# Charge and shape at a nanobody interface with a FixG-like domain

A surface that mixes charged and oily side chains poses an awkward chemical problem. A binder must cover the hydrocarbon while finding partners for the charges and backbone groups that it strips of water. Here the surface, where arginines and lysines lay among leucines, belonged to a FixG C-terminal immunoglobulin-like domain-containing protein from an unclassified member of Candidatus Micrarchaeota. Every structure and binding effect described here was computed, and none was measured.

Target sequence: MKIKYSHFPLSLRAFTRSELELTIEVENDDGQAYWIEADITLQNGLSLVPDSSLQKGRTRLGIVKEGEIKSKKLKIFSKTDPGEYKITLAVYAFDRDAVIANRQDKEITLRSERL

Starting nanobody, 126 residues: EVQLQASGGGLVQAGGSLRLSCAASGRTDSTYLMAWFRQAPGKEREFVTAIWLDDGDASYTDSVKGRFTISRDNAKNTVYLEMNSLKPEDTAVYYCATQESDSFLALVQREEKIYWGQGTQVTVSS

In silico complex, binder last:
């Protein structure tokens, strides 16, 4: 299982409300189909909603067949001081018996900058 | 189409507790996620908490973590919101909500059609 991510813009704007779009891409390079989910945890200052603090969520990519690539886009909202802010992804692949066959953790560091 | 009925609101003193219920009826075979939103006077409706109906996992906004607990009874197609240590800031109309998709992010970022229950008023006096 190969996991890639990208985000736009490259950095957050400090001291004001800003947002960016995170794209998560999962390639199933294993010999069987998996049900793939990702748990998302945000550092304080980041949120999954624009007007409140929501730091935990889950996204489901669903069934990913052998050799298939699926992606998911989500928004990250912020109101931050300058600095670095972390997103943790825990990506789970479940087999046909709903047993975790694979798990990978990714840490994404976003920079908040004064413009 | 799915229909949601919220109940259990009322008047309570600060520090008190309430239990809200949301019963789903109609087409429930495509509901994978149930949520509570709330709307205070003069404010936009905001996300509070959600539960995945298949495994019971839940997500909460920081303002309610540790005080509110969402739970489910799939046999009754009902979710509950146990609200403890209530504060005047919790005063709002509470709405249950669902979507046909299992996309938590589409629900909380309001990127797809949301099916709303009628609200139930919660008033927390000081």
């Amino acid at each position: 299982m190969k996991i890639k991510y990208s985000h736009f813009p490259l950095s957050l704007r400090a001291f004001t409300r800003s947002e960016l779009e995170l794209t998560i891409e999962v390639e199933n390079d294993d010999g069987q189909a998996y049900w793939i989910e990702a748990d998302i945890t945000l550092q304080n200052g980041l949120s999954l909603v624009p007007d409140s603090s929501l730091q935990k969520g889950r996204t489901r990519l669903g069934i990913v067949k052998e050799g298939e690539i699926k992606s998911k886009k989500l928004k990250i909202f912020s109101k931050t001081d300058p600095g670095e802010y972390k997103i943790t992804l825990a990506v789970y692949a479940f087999d046909r018996d709903a047993v975790i066959a694979n798990r990978q953790d990714k840490e994404i560091t976003l920079r908040s900058e004064r413009l | 189409e799915v229909q949601l009925q919220a109940s259990g609101g009322g008047l309570v003193q600060a520090g008190g507790s309430l239990r809200l219920s949301c019963a789903a009826s109609g087409r429930t075979d495509s509901t994978y996620l149930m949520a509570w939103f709330r709307q205070a006077p003069g404010k936009e409706r905001e996300f509070v908490t959600a539960i995945w109906l298949d495994d019971g996992d839940a997500s909460y906004t920081d303002s309610v973590k540790g005080r509110f607990t969402i739970s489910r009874d799939n046999a009754k197609n009902t979710v509950y919101l146990e609200m403890n240590s209530l504060k005047p800031e919790d005063t709002a109309v509470y709405y249950c909500a669902t979507q046909e998709s299992d996309s938590f992010l589409a629900l909380v970022q309001r990127e797809e059609k949301i099916y709303w229950g009628q609200g139930t008023q919660v008033t927390v006096s000081s």

Residues were numbered sequentially along each chain, without an antibody numbering scheme. Each round mutated the parent, meaning the best nanobody so far, and was judged against it.

## CDR3 and the target's arginines

Round 1 made Q99D at a CDR3 glutamine that had no steady contact with the target. Predicted binding dropped. The variant had no reliable binding pose, a result the contacts did not explain, and the starting design remained the parent.

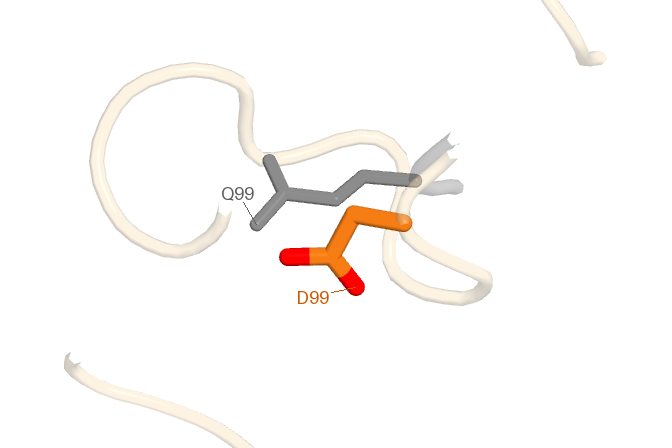
Q99D laid onto the parent's pose, with the old side chain gray and the new one orange; target residues, blue in these close-ups, were too distant to be drawn. Each close-up shows one of several predicted models, with close polar atoms joined by dashes; the text goes by what most predictions agree on, which may be fewer bonds.

Round 2 made F104M, replacing a CDR3 ring that lay against target L54 and G57. The mutant was expected to bind less avidly than the parent, and it could not be placed with confidence. Glycine leaves its backbone open to a flat ring, and flexible methionine was probably a poorer cover for that spot.

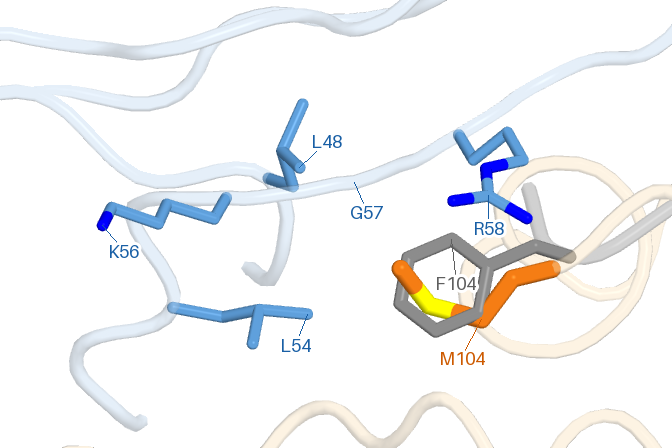
F104M beside target L48, L54, K56, G57 and R58.

In round 3, D102G removed a CDR3 carboxylate that formed a salt bridge with target R60. The mutation was predicted to reduce affinity, and no dependable pose emerged. Loss of the charge pair was a plausible cause, although glycine could also have loosened the loop.

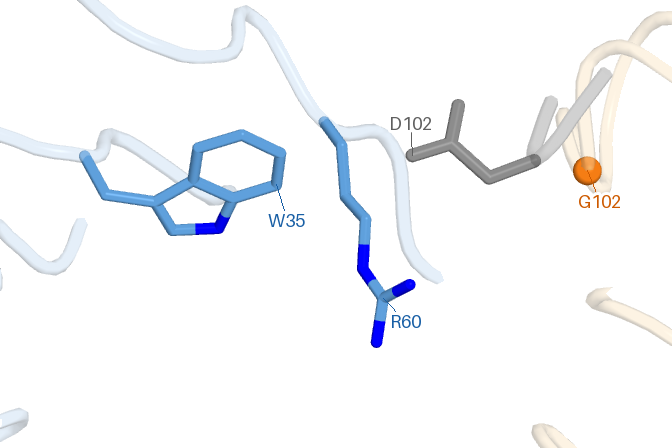
D102G laid onto the parent's pose, near target W35 and R60.

Round 4 combined D57A+D102E. In CDR2, D57 had rested against target R58 and paired with its charge, while D102 had paired with R60. Modelled binding fell, and the arrangement of the complex became uncertain. One acid had been removed and another lengthened, so neither mutation could be blamed alone. The starting design was still the parent.

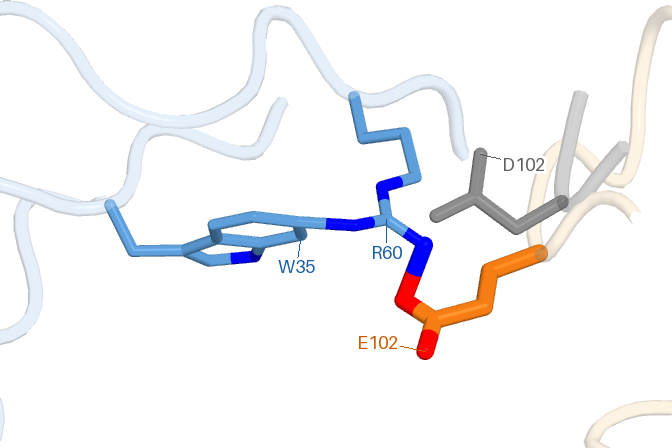
D102E, one of the round's mutations, near target W35 and R60.

## CDR2 and the flanks of the site

Round 5 introduced W52Y+S103Q. The CDR2 tryptophan had leaned on target R58 and R60, and the CDR3 serine had only grazed target K72. The double mutant was expected to bind more avidly, and it became the parent. Y52 kept both arginine contacts and added a hydrogen bond to the R58 backbone, while Q103 hydrogen-bonded to target T59 and the R60 backbone.

Elsewhere, binder D55 gained a salt bridge with R60. Binder S59 and D62 lost hydrogen bonds to the target's K56 backbone and S53, respectively, and E46 replaced E44 as the binder acid near target D51. The new bonds along the target strand probably helped, but the two mutations' shares could not be separated.

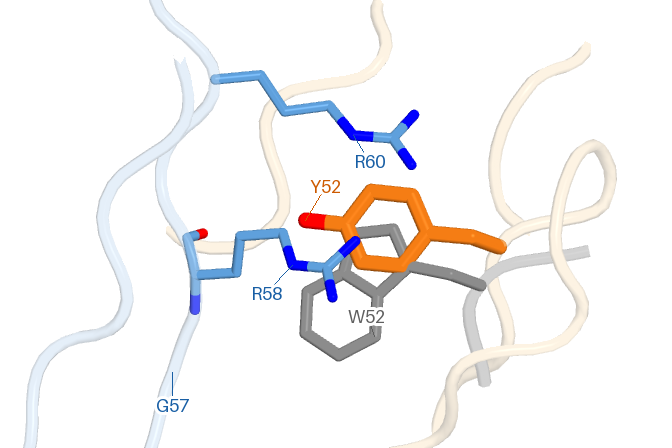
W52Y with target G57, R58 and R60.

Round 6 made D54Y+F104K. Binder D54, in CDR2, had formed a salt bridge with target R60, and F104 had covered target L54 and G57. The pair was predicted to reduce affinity sharply, and it left no credible pose. Either change could have hurt, since one removed a charge pair and the other put a cation on a nonpolar spot flanked by basic residues.

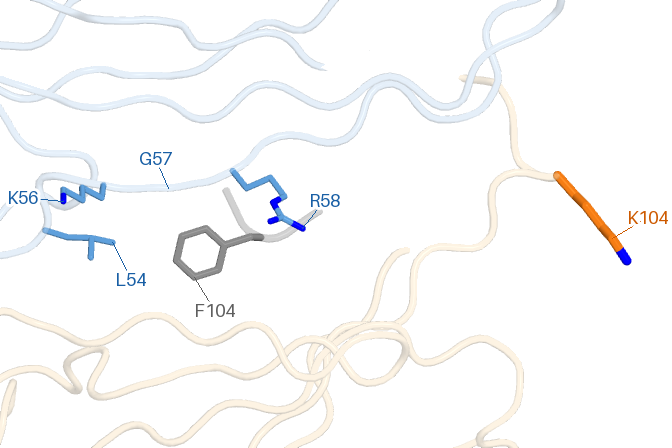
F104K laid onto the parent's pose, among target L54, K56, G57 and R58.

In round 7, E111W replaced a CDR3 glutamate that paired with target K75. Computed binding dropped steeply, with no well-defined complex. Tryptophan could not supply the lost charge, and its bulk may have been hard to accommodate. The round 5 design stayed on as parent.

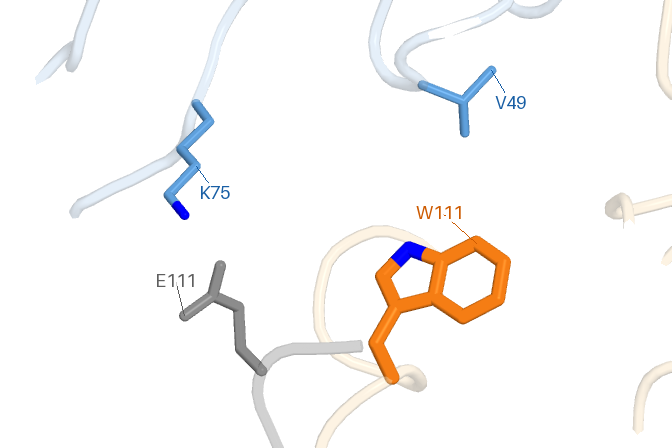
E111W laid onto the parent's pose, near target V49 and K75.

## The leucine patch and its polar rim

Round 8 made L105I at a CDR3 leucine that touched target L48 and L74. The mutant was expected to bind far more avidly, and it was carried forward. I105 kept both contacts and also reached target R58. Because the two residues are isomers, the gain probably came from shape. Isoleucine branches next to the backbone and favors an extended conformation, which could suit a loop lying along a target strand.

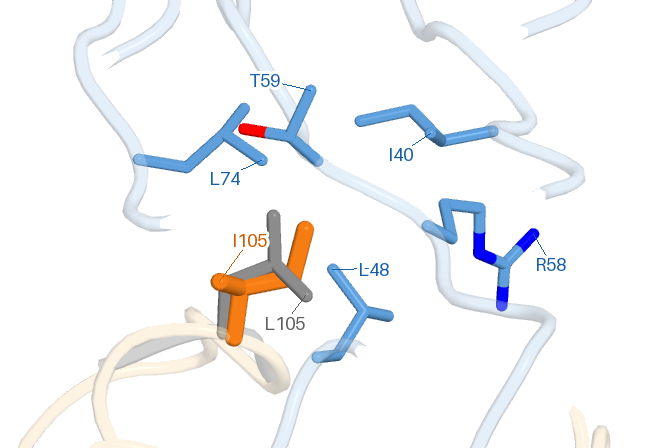
L105I among target I40, L48, R58, T59 and L74.

Round 9 made Q103E. In this parent, the glutamine's contact was a hydrogen bond to the backbone of target R60. The mutation was predicted to leave affinity about the same, so the parent was retained. E103 kept that bond, lay against and hydrogen-bonded to target T59, and formed a salt bridge with K72. The cost of dehydrating and ordering a long, charged side chain may have cancelled these additions.

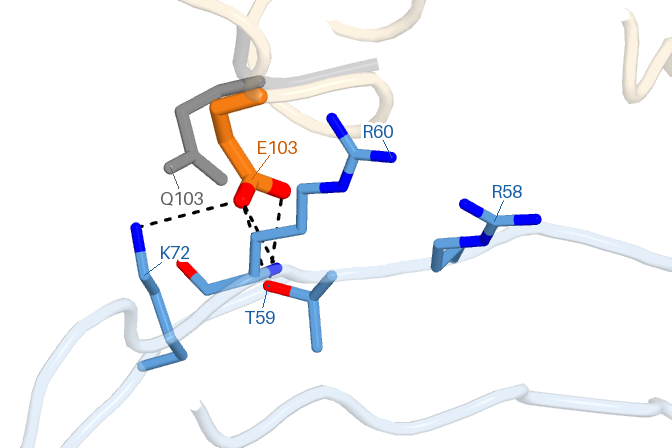
Q103E with target R58, T59, R60 and K72.

Round 10 made Q103D, replacing the same glutamine and its bond to the R60 backbone. Predicted binding rose, and this variant became the parent. D103 made the same contacts as the glutamate and also nestled against R60. Binder F104 gained a backbone-to-backbone hydrogen bond with target R58, framework T61 met target S52, and D62 recovered its hydrogen bond to S53. In CDR2, Y52 stopped resting on the arginines and D54 lost its bridge to R60.

Since glutamate had brought no gain, charge alone was an insufficient explanation. The shorter aspartate probably delivered it with less flexibility and let CDR3 settle closer to the strand.

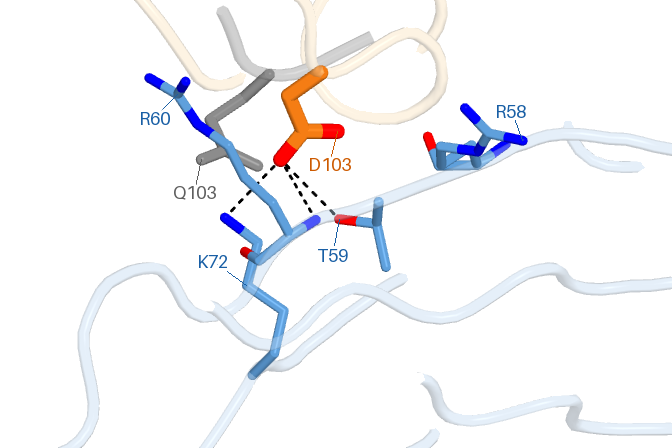
Q103D with target R58, T59, R60 and K72.

## CDR3 between the target's L48 and R60

Round 11 made Q109V. This CDR3 glutamine had hydrogen-bonded to the backbones of target L48 and K75 and lain against K75. The mutant was expected to bind far less avidly than the parent, and no trustworthy pose was found. The likely reason was that valine's short hydrocarbon side chain could make neither bond.

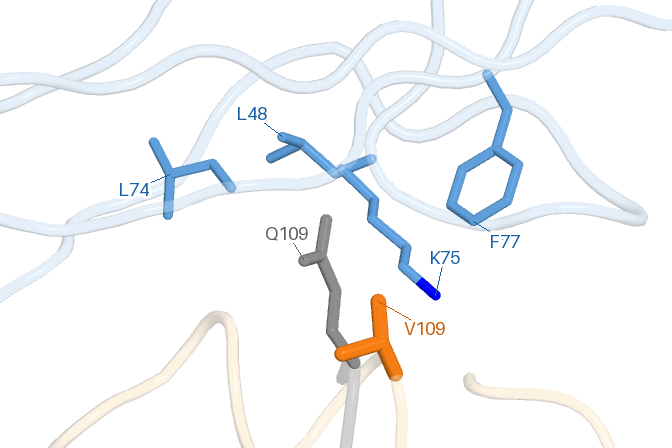
Q109V near target L48, L74, K75 and F77.

Round 12 combined D102E+V108L. D102 had paired with target R60 while lying near the like charge of target E37, and V108 had sat against target V49 and L54. Together the mutations were predicted to cut affinity greatly, and the binder's position was left unresolved. Each added only a methylene group, which suggested little spare room at one or both sites. As in round 4, the effect of D102E was not isolated.

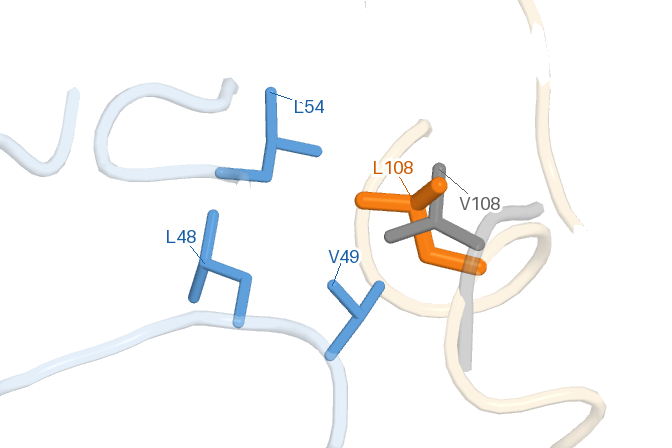
V108L beside target L48, V49 and L54.

Round 13 made S101P+D103V. Binder S101 had merely brushed target R60, whereas D103 had engaged T59, R60 and K72. Modelled binding fell sharply, and no convincing complex formed. Valine gave up the aspartate's charge and side-chain hydrogen bonds, and proline may have distorted the loop, so the cause could have been either or both.

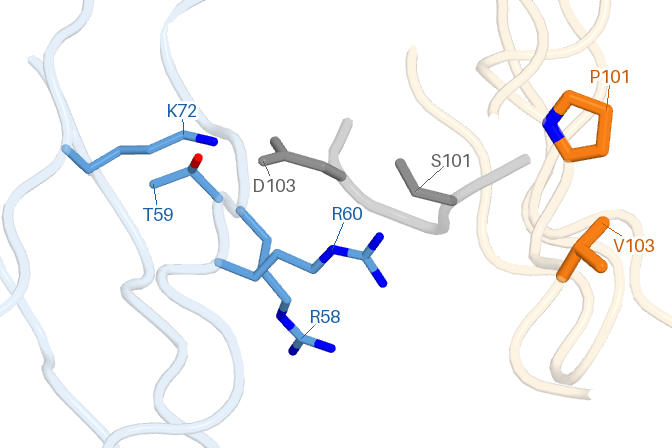
D103V and S101P laid onto the parent's pose, with target R58, T59, R60 and K72.

In round 14, Q109R replaced the glutamine that bridged the target's L48 and K75 backbones. Much less avid binding was expected of this mutant, whose pose was uncertain. Arginine can donate hydrogen bonds but cannot accept them as an amide does, and it would have brought positive charge close to K75.

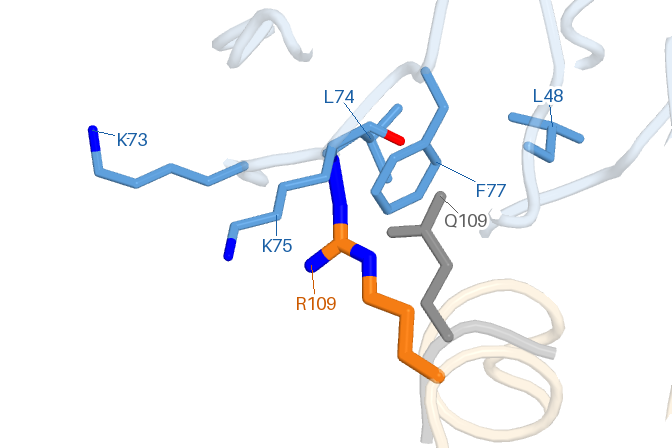
Q109R near target L48, K73, L74, K75 and F77.

Round 15 put Q109Y at the same backbone-binding position. The mutation was predicted to reduce affinity greatly, and again no firm pose resulted. Tyrosine's hydroxyl sits at the end of a rigid ring, where it probably could not reproduce the amide's geometry. The round 10 design remained the parent.

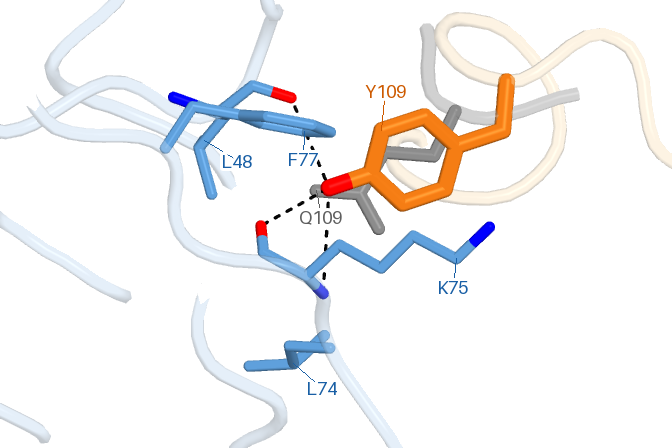
Q109Y near target L48, L74, K75 and F77.

Round 16 made I105M. In this parent, the isoleucine touched target I40, L48, G57, R58, T59 and L74, and its backbone hydrogen-bonded to that of R58. Computed binding dropped, and the mutation was set aside. M105 kept the backbone bond but no longer packed against I40 or R58. Binder D103 and F104 lost their bonds to the R60 and R58 backbones, although D57 gained a salt bridge with R58. Like leucine, methionine lacks a branch beside the backbone, and it may have held the loop less well.

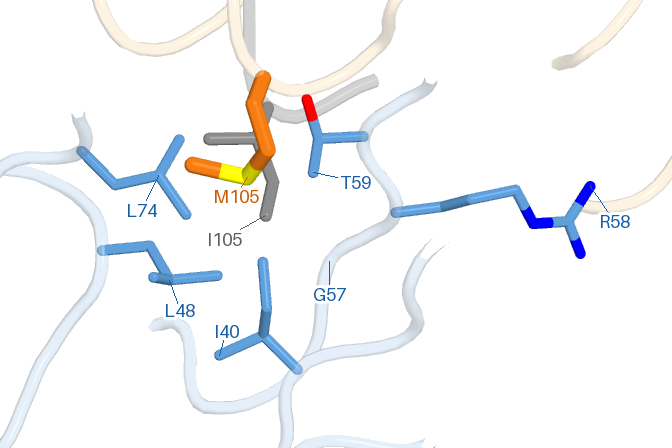
I105M among target I40, L48, G57, R58, T59 and L74.

Round 17 made Q109W, exchanging the amide that held the target's L48 and K75 backbones for an indole. The mutant was expected to bind far less avidly than the parent. W109 rested on target F77 and made neither of the glutamine's bonds. Binder Y52 and D55 picked up contacts with R58, but T61, I105 and V108 lost their contacts with target S52, G57 and V49, respectively. Aromatic contact apparently could not repay the loss of a well-placed amide.

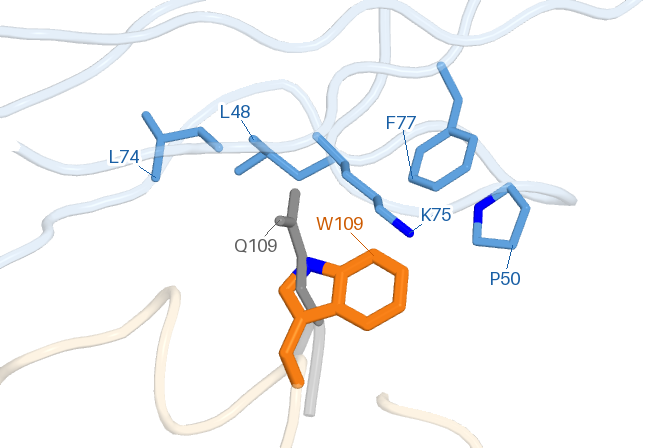
Q109W near target L48, P50, L74, K75 and F77.

## What the target asked of a binder

The best design was that of round 10, which carried W52Y+S103D+L105I relative to the start. It was predicted to bind far better than the starting nanobody, with a confidently modelled interface.

Final sequence: EVQLQASGGGLVQAGGSLRLSCAASGRTDSTYLMAWFRQAPGKEREFVTAIYLDDGDASYTDSVKGRFTISRDNAKNTVYLEMNSLKPEDTAVYYCATQESDDFIALVQREEKIYWGQGTQVTVSS

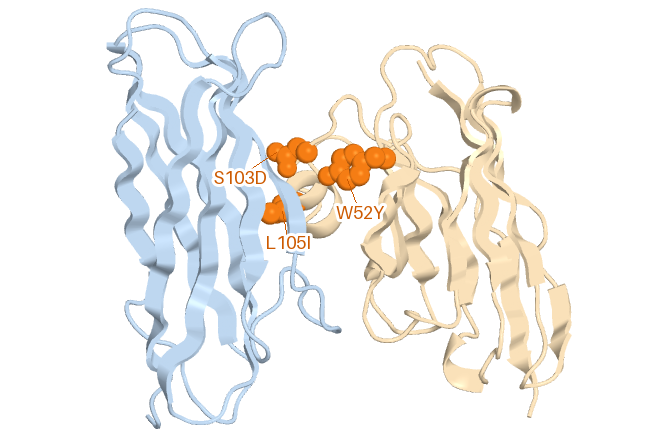
The final complex, with the target pale blue, the binder pale orange and the side chains that differ from the start shown as orange spheres.

CDR3 carried most of the modelled interface. Framework F47, T61 and D62 supported it at the target's S52 to L54 loop, while CDR2, including Y52, kept no steady contact.

The predictions favored short acids at binder positions 102 and 103, facing target R60 and K72. They favored phenylalanine at 104 over target L54 and G57, and isoleucine at 105 against I40, L48 and L74, with both residues bonding through their backbones to R58. At 109 they favored glutamine, whose amide suited the L48 and K75 backbones as no tested aliphatic, basic or aromatic residue did. Valine at 108 also looked worth keeping, though it was changed only alongside another mutation.

The predictions disfavored glycine at 102, methionine at 104 or 105, aspartate at 99, and tryptophan in place of the acid at 111. Overall, they favored side chains of the right length and branching over extra bulk or charge alone.